Fitting a helical minibinder to a DEAD/DEAH box helicase

A protein surface that mixes oily side chains with charged groups and exposed backbone poses a double problem: a binder must cover the nonpolar patches without stranding polar groups away from water. The target here, a DEAD/DEAH box helicase from Enterobacterales or possibly one domain of it, presents such a surface.

Target sequence: MQRNLLKSSTDKIRKCQEEAVEKFFKFKKKNIRDKACLINLPTGAGKTGVISLISHLSKERNILIICHRRAVKEQLYREVSSRFFRVTLNDPDIKLKNTFKNINNLNEEGIYISTFQKLSMLSPEDLDETQSFFDLIIIDEGHSEPSPVWREIVRQSDAIKVVITATPYRNDLFELNVDLDDYFIFTFKQAISDKIITEPNFIQVNSMEKMLQEVQLFLEKMKI

Starting binder: GLSEEQKKNANEILEDFSAQLLKMYLDAKGKIPDSDKDKRAELYKFFIKILERMERVNQEVLNQ

The two are predicted to dock like this:
Amino acid sequence: MQRNLLKSSTDKIRKCQEEAVEKFFKFKKKNIRDKACLINLPTGAGKTGVISLISHLSKERNILIICHRRAVKEQLYREVSSRFFRVTLNDPDIKLKNTFKNINNLNEEGIYISTFQKLSMLSPEDLDETQSFFDLIIIDEGHSEPSPVWREIVRQSDAIKVVITATPYRNDLFELNVDLDDYFIFTFKQAISDKIITEPNFIQVNSMEKMLQEVQLFLEKMKI
Amino acid sequence: GLSEEQKKNANEILEDFSAQLLKMYLDAKGKIPDSDKDKRAELYKFFIKILERMERVNQEVLNQ
Repeated sequence: MQRNLLKSSTDKIRKCQEEAVEKFFKFKKKNIRDKACLINLPTGAGKTGVISLISHLSKERNILIICHRRAVKEQLYREVSSRFFRVTLNDPDIKLKNTFKNINNLNEEGIYISTFQKLSMLSPEDLDETQSFFDLIIIDEGHSEPSPVWREIVRQSDAIKVVITATPYRNDLFELNVDLDDYFIFTFKQAISDKIITEPNFIQVNSMEKMLQEVQLFLEKMKI
Repeated sequence: GLSEEQKKNANEILEDFSAQLLKMYLDAKGKIPDSDKDKRAELYKFFIKILERMERVNQEVLNQ
């Protein structure tokens, strides 16, 4: 897998995906193990493509992708194992890392996809063994209250960790121990007129714009 | 109430504004030394209150 893939496939990789991947690799070079890299991409920005790129382009050989639901796991498996590179990027002969739908047998190098629920069912001994197998952990959606399993993985794992989310409005993201030098947050910078054709949406935007103004004033008062 | 398109728009608006808020938070937190725990706690508390207000406004729209 070569870094040059990103540049040779620019037509089919969005700029925000390329920038997210570049920020992740900048983070990864620092070899930080006690913090996570945060990547926020809104719905429709191609989060699964970023997961696919990170999984296959990283030098790490044992990679865990954790998601919330089994339906998401099946979709991720199809994209990561083949579809993103061979169909979306139109490279049918590309050699990819092995990709596995579950963590039942950790005896081959490759990319494994699981759910938080499956991980929460492991004994403490099996969880320790599972997390020591992986060198990179990709968390698709840092949502809900941190579970004991989630905290154990982030706190105790010696893996490089990245959280990729579309839902930045969860309090637990503000508590996440994130690398403050290298994170990536993308917005579409949406045209308001295209989205607020009814009074409720217009009121919503006006209210939230005022809230951001309050934040700016607060930061000025804190001398930041 | 709201159409499915209007509900989708409301959630996308929340995603956009909360992403802006999160970016402002991380930028500001990075300018505060790790040792200044009081200032970092003050920052966190203020930003969480703003986030909760954004969520309440979004919920009010979705309930229309």

All structures here are predicted, and the effect of each mutation is inferred from computation rather than measured.

The binder has 64 residues, so any higher number belongs to the target. Its first helix runs past target Asn201, Pro168 and Tyr183, and its second returns along target Phe218, Val215 and Met211. Both touch target Phe174. Each mutant alters the parent sequence, meaning the best binder so far, and its mutations are kept only if the prediction improves.

With glutamine in place of Asn9 and valine in place of Glu12, the binder is predicted to bind better. Asn9 and Glu12 both engage target Lys195, through a hydrogen bond to its backbone and a salt bridge. The longer Gln9 instead lies against Ile197 and Asn201, while Val12 only grazes Phe188 and Lys195. Those polar links therefore seem dispensable. Both mutations enter the parent sequence.

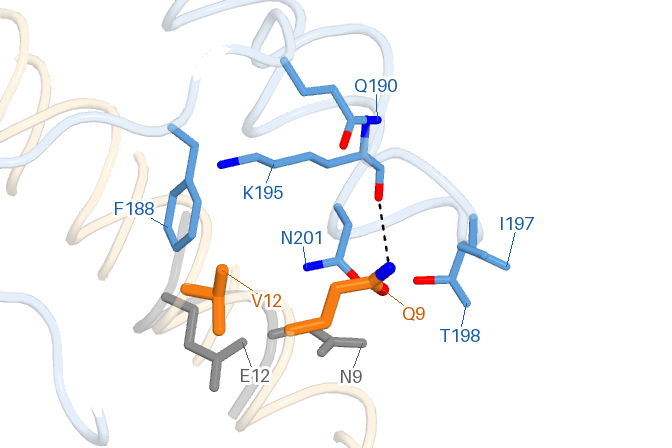
Glutamine in place of Asn9 and valine in place of Glu12 near target Lys195, Ile197 and Asn201, with old side chains gray, new ones orange and target residues blue. In every panel, a dashed line is a polar contact in that particular model; the text goes by what most predictions agree on, which may be fewer bonds.

Predicted binding strength is lower for the mutant with serine in place of Gln20 and leucine in place of Ile50. The short serine hardly reaches target Thr187, on which glutamine rests. Leucine, branched differently from isoleucine, keeps Met211 but loses Val215. Either loss of packing could be responsible.

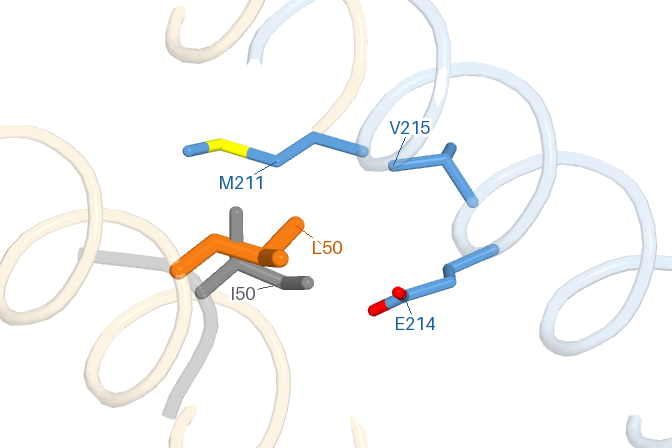
Leucine in place of Ile50, beside target Met211, Glu214 and Val215.

Relative to the parent sequence, serine in place of Leu21 and glutamine in place of Tyr25 make a poorer predicted binder. Both original residues lie against target Phe174, and Tyr25 also hydrogen bonds to its backbone. Gln25 keeps the packing without the bond, and Ser21 merely brushes Leu212. A looser hold on Phe174 is the likely cost.

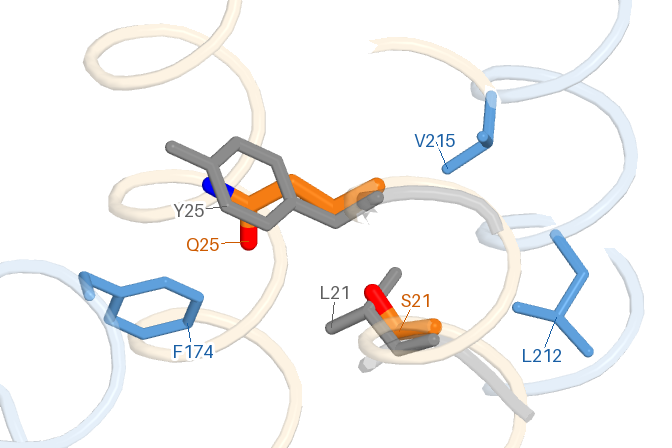
Serine in place of Leu21 and glutamine in place of Tyr25, with target Phe174, Leu212 and Val215.

With arginine in place of Ile13 and methionine in place of Tyr25, the binder is expected to bind far worse. Ile13 nestles among target Asn201, Gln204 and Val205, whereas the long, charged arginine only skims Val205. Methionine still meets Phe174 but has no hydroxyl to offer its backbone. Two separate footholds appear to weaken together.

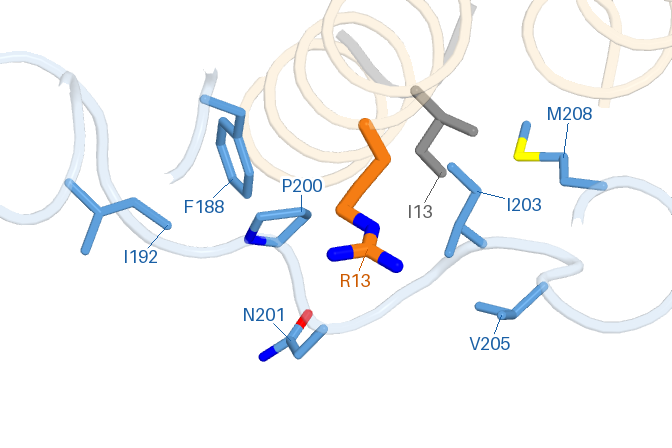
Arginine in place of Ile13, near target Asn201, Val205 and Met208.

Computed binding strength falls far below that of the parent sequence with leucine in place of Phe47 and tyrosine in place of Asn58. Phe47 spans target Phe174 and Val215, but leucine reaches only Val215. Tyr58 gives up a marginal contact with Gln204 and finds no stable partner. The hydrogen bond from the backbone of binder Ala10 to Gln204 also disappears, so the disturbance may spread across both helices.

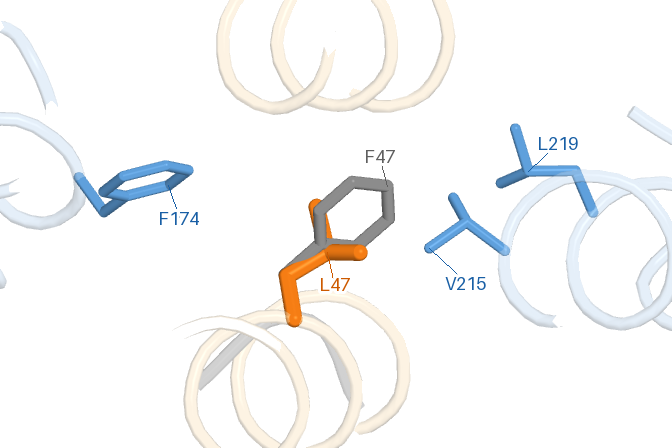
Leucine in place of Phe47, with target Phe174, Val215 and Leu219.

Compared with the parent sequence, glutamine in place of Ala10 and methionine in place of Phe46 give a roughly equivalent predicted binder. Gln10 trades the backbone hydrogen bond to target Gln204 for packing on the same residue. Met46 loses Val215 but stays against Phe218, suggesting that a flexible nonpolar chain can stand in for the ring. Neither mutation is kept.

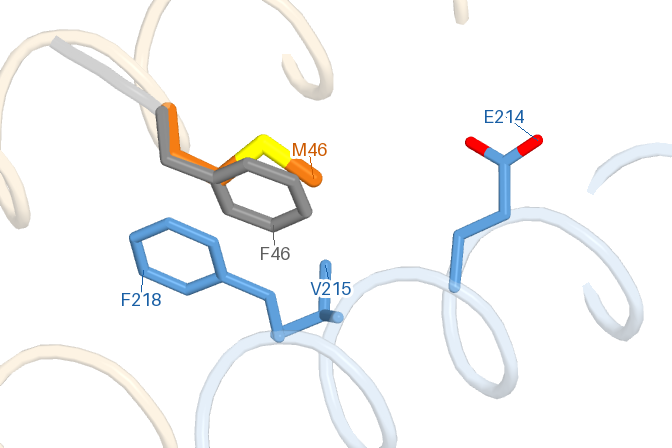
Methionine in place of Phe46, beside target Glu214, Val215 and Phe218.

With methionine in place of Leu43 and valine in place of Phe47, the binder is predicted to bind about as well as before. Binder position 43 shifts from target Met222 to Phe218 and Leu219, while Val47 keeps Phe174 and loses Val215. A ring at position 47 thus seems unnecessary here, perhaps because valine preserves the Phe174 contact that leucine loses, or because Met43 compensates. The parent sequence stands.

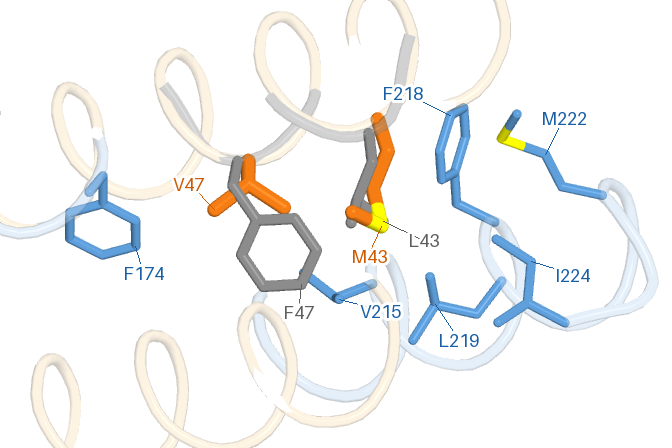
Methionine in place of Leu43 and valine in place of Phe47, with target Phe174, Phe218, Leu219 and Met222.

Modelled binding strength drops for the mutant with glutamine in place of Met24 and tyrosine in place of Asn58. Gln24 touches target Val215 as methionine does, but a polar amide probably suits that hydrocarbon less well. Tyr58 again has no lasting partner, and binder Ala10 again loses its bond to Gln204, so either mutation may be at fault.

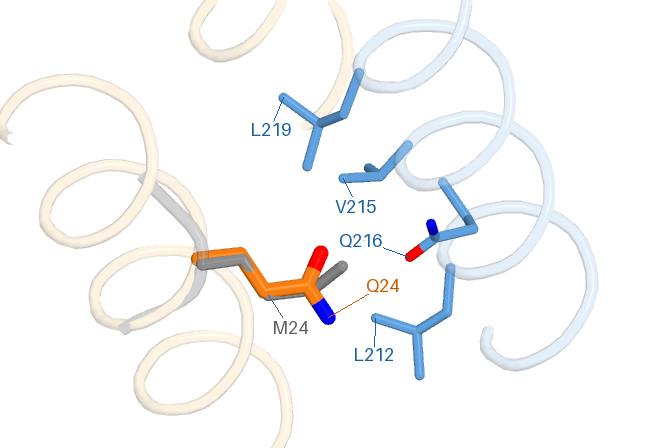
Glutamine in place of Met24, near target Leu212, Val215 and Leu219.

Relative to the parent sequence, lysine in place of Ala10 and leucine in place of Tyr25 make a much poorer predicted binder. Lys10 loses the backbone hydrogen bond and only grazes target Phe202 and Gln204. Leu25 leaves Phe174 altogether. Since glutamine at position 10 gives up the same bond with little net effect, suspicion falls on the missing tyrosine or the added charge.

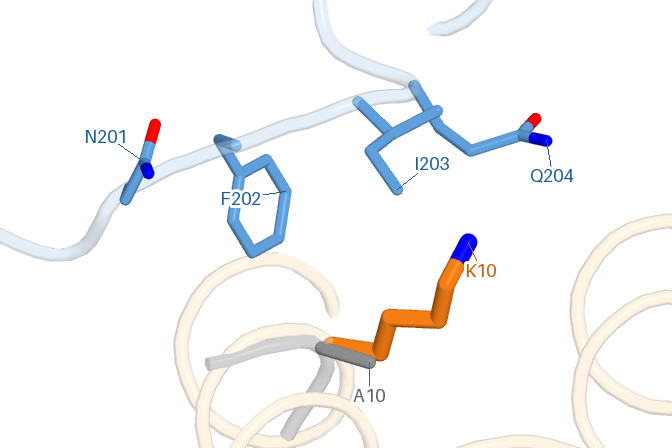
Lysine in place of Ala10, beside target Asn201, Phe202 and Gln204.

With phenylalanine in place of both Ala28 and Met54, the binder is expected to bind worse. Phe28 adds target Leu219 and Met222 to the existing Ile224 contact, and Phe54 adds Met211 to Tyr169. However, binder Leu2, Gln9 and Ala10 lose interactions with Pro200, Asn201 and Gln204. The extra bulk may gain local packing by unseating the start of the first helix.

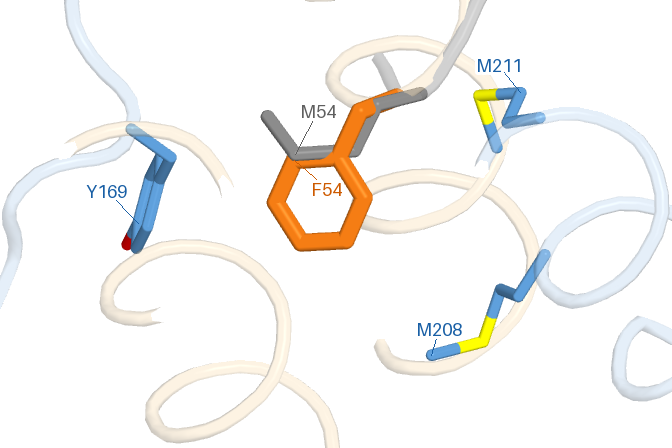
Phenylalanine in place of Met54, with target Tyr169, Met208 and Met211.

Predicted binding strength is lower with methionine in place of Leu22 and threonine in place of Lys29. Met22 retains leucine's contacts with target Leu38, Pro168, Phe174 and Ile185 and adds Leu173, while Thr29 still meets Leu180. The damage may be indirect, since binder Leu21 leaves Phe174 and Tyr25 loses its hydrogen bond to that residue.

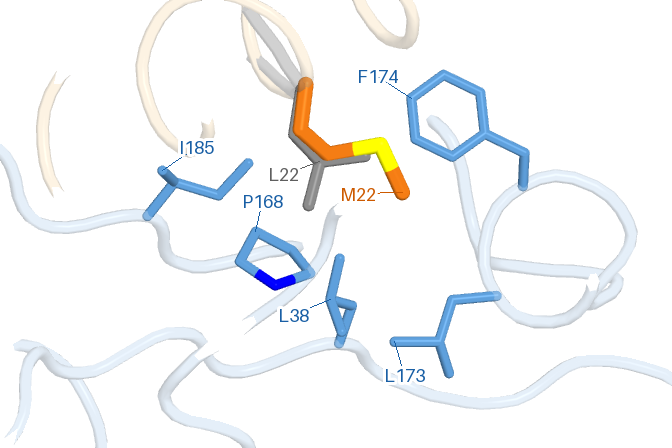
Methionine in place of Leu22, among target Leu38, Pro168, Leu173, Phe174 and Ile185.

Against the parent sequence, isoleucine in place of Gln9 and threonine in place of Asn58 yield a far poorer predicted binder. Position 9 moves from target Ile197 and Asn201 to Ile196, and position 58 exchanges a faint contact with Gln204 for one with Met208. Binder Ala10 and Ile13 both lose their interactions with Gln204, which may matter more than the local changes.

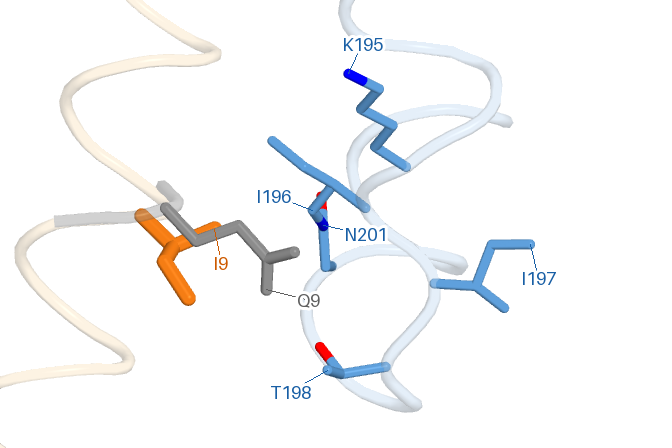
Isoleucine in place of Gln9, near target Ile196, Ile197 and Asn201.

With lysine in place of Glu42 and glutamate in place of Arg53, modelled binding stays about the same. Lys42 keeps target Met222 but leaves Phe218. Glu53 keeps Met211 but forfeits the salt bridge to Glu214. That bridge apparently contributes little, as is common where water competes for charges. The parent sequence is retained.

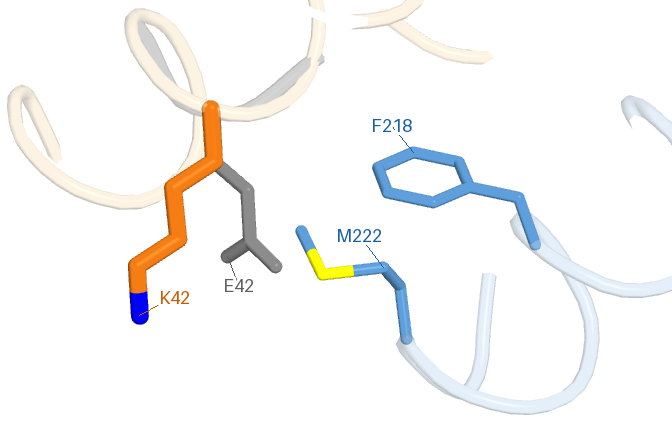
Lysine in place of Glu42, beside target Phe218 and Met222.

Computed binding strength is far lower for the mutant with isoleucine in place of Phe17 and asparagine in place of Phe46. In the parent sequence, Phe17 lies on target Met208, Met211 and Leu212, and Phe46 on Val215 and Phe218. The mutant cannot be placed reliably on the target, so its contacts are unknown. Reduced nonpolar coverage of this target helix is a reasonable guess.

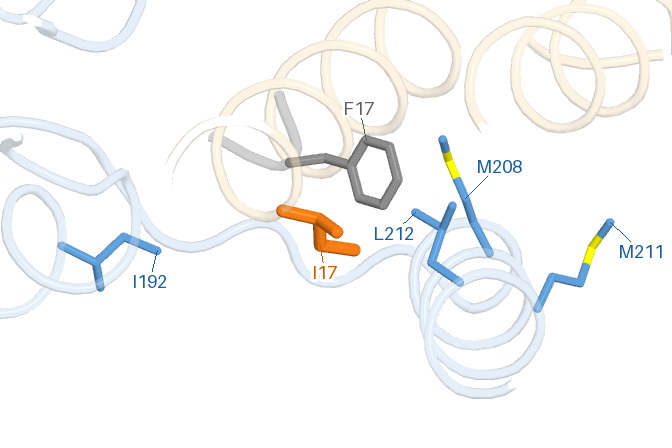
Isoleucine in place of Phe17, with target Met208, Met211 and Leu212.

Relative to the parent sequence, histidine in place of Asn58 and alanine in place of Val61 make a better predicted binder. His58 brushes target Gln204, as asparagine does, and also Met208. Ala61 keeps Gln204 but loses Pro200. These contacts do not explain the gain, although the binder may settle differently: its Phe17 exchanges Met211 for Val205 and Glu209, and its Ala19 reaches Pro168. Both mutations are carried forward.

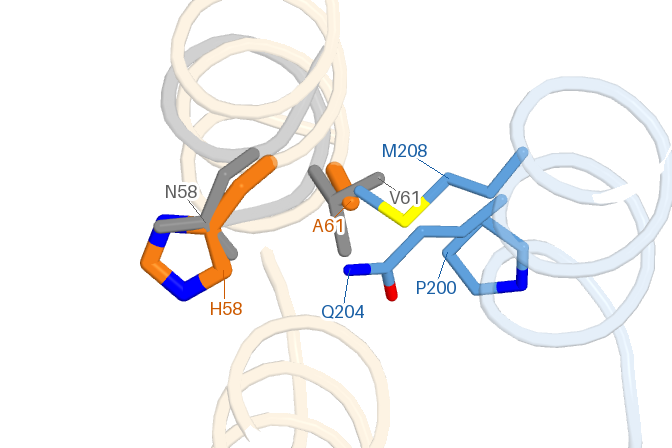
Histidine in place of Asn58 and alanine in place of Val61, near target Pro200, Gln204 and Met208.

With arginine in place of Ile13 and leucine in place of Phe47, the binder is predicted to bind worse than this new parent sequence. Arg13 holds target Val205 but loses Asn201 and Gln204. Leu47 holds Val215 but loses Phe174 and Leu219. Both echo their earlier packing losses, though neither is tested alone.

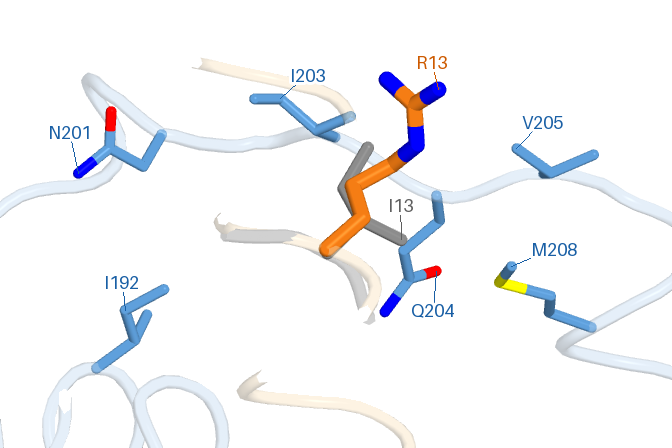
Arginine in place of Ile13, beside target Asn201, Gln204 and Val205.

Predicted binding strength rises with arginine in place of Gln20 and isoleucine in place of Glu55. Arg20 lies against target Thr187 and Leu212 just as glutamine does, and Ile55, like glutamate, scarcely reaches Tyr169. The contacts leave this improvement unexplained. Both mutations are kept.

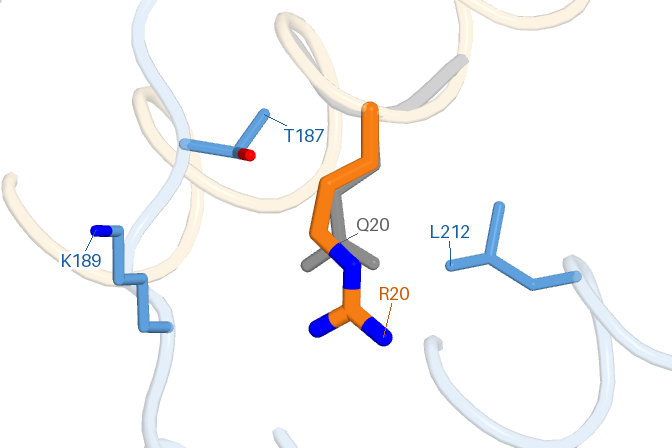
Arginine in place of Gln20, with target Thr187, Lys189 and Leu212.

The best design therefore carries Gln9, Val12, Arg20, Ile55, His58 and Ala61. It has a confidently modelled interface and is predicted to bind far better than the starting binder.

Final binder: GLSEEQKKQANVILEDFSARLLKMYLDAKGKIPDSDKDKRAELYKFFIKILERMIRVHQEALNQ

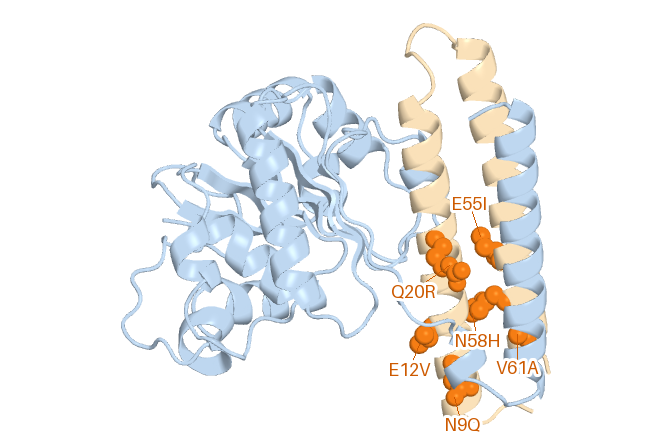
The final complex, with the target pale blue, the binder pale orange and the side chains that differ from the start as orange spheres.

Because the mutations come in pairs, lessons about single positions remain inferences. The predictions favor a binder that surrounds target Phe174 with nonpolar side chains at positions 21, 22 and 47, and with a tyrosine at 25 that bonds to its backbone. They also favor Ile13 against target Asn201, Gln204 and Val205, and nonpolar coverage from target Met208 to Phe218 by binder Phe17, Met24, Phe46 and Ile50. Methionine at 46 and valine at 47 appear tolerable in the pairings tried.

Around this core, the predictions favor glutamine at 9 with valine at 12, a long side chain at 20 with isoleucine at 55, and histidine at 58 with alanine at 61. The salt bridges to target Lys195 and Glu214 seem optional. The changes to avoid are replacing Tyr25, putting polar or charged groups at the nonpolar core positions, placing leucine at 47 or tyrosine or threonine at 58, and adding rings at 28 and 54 together.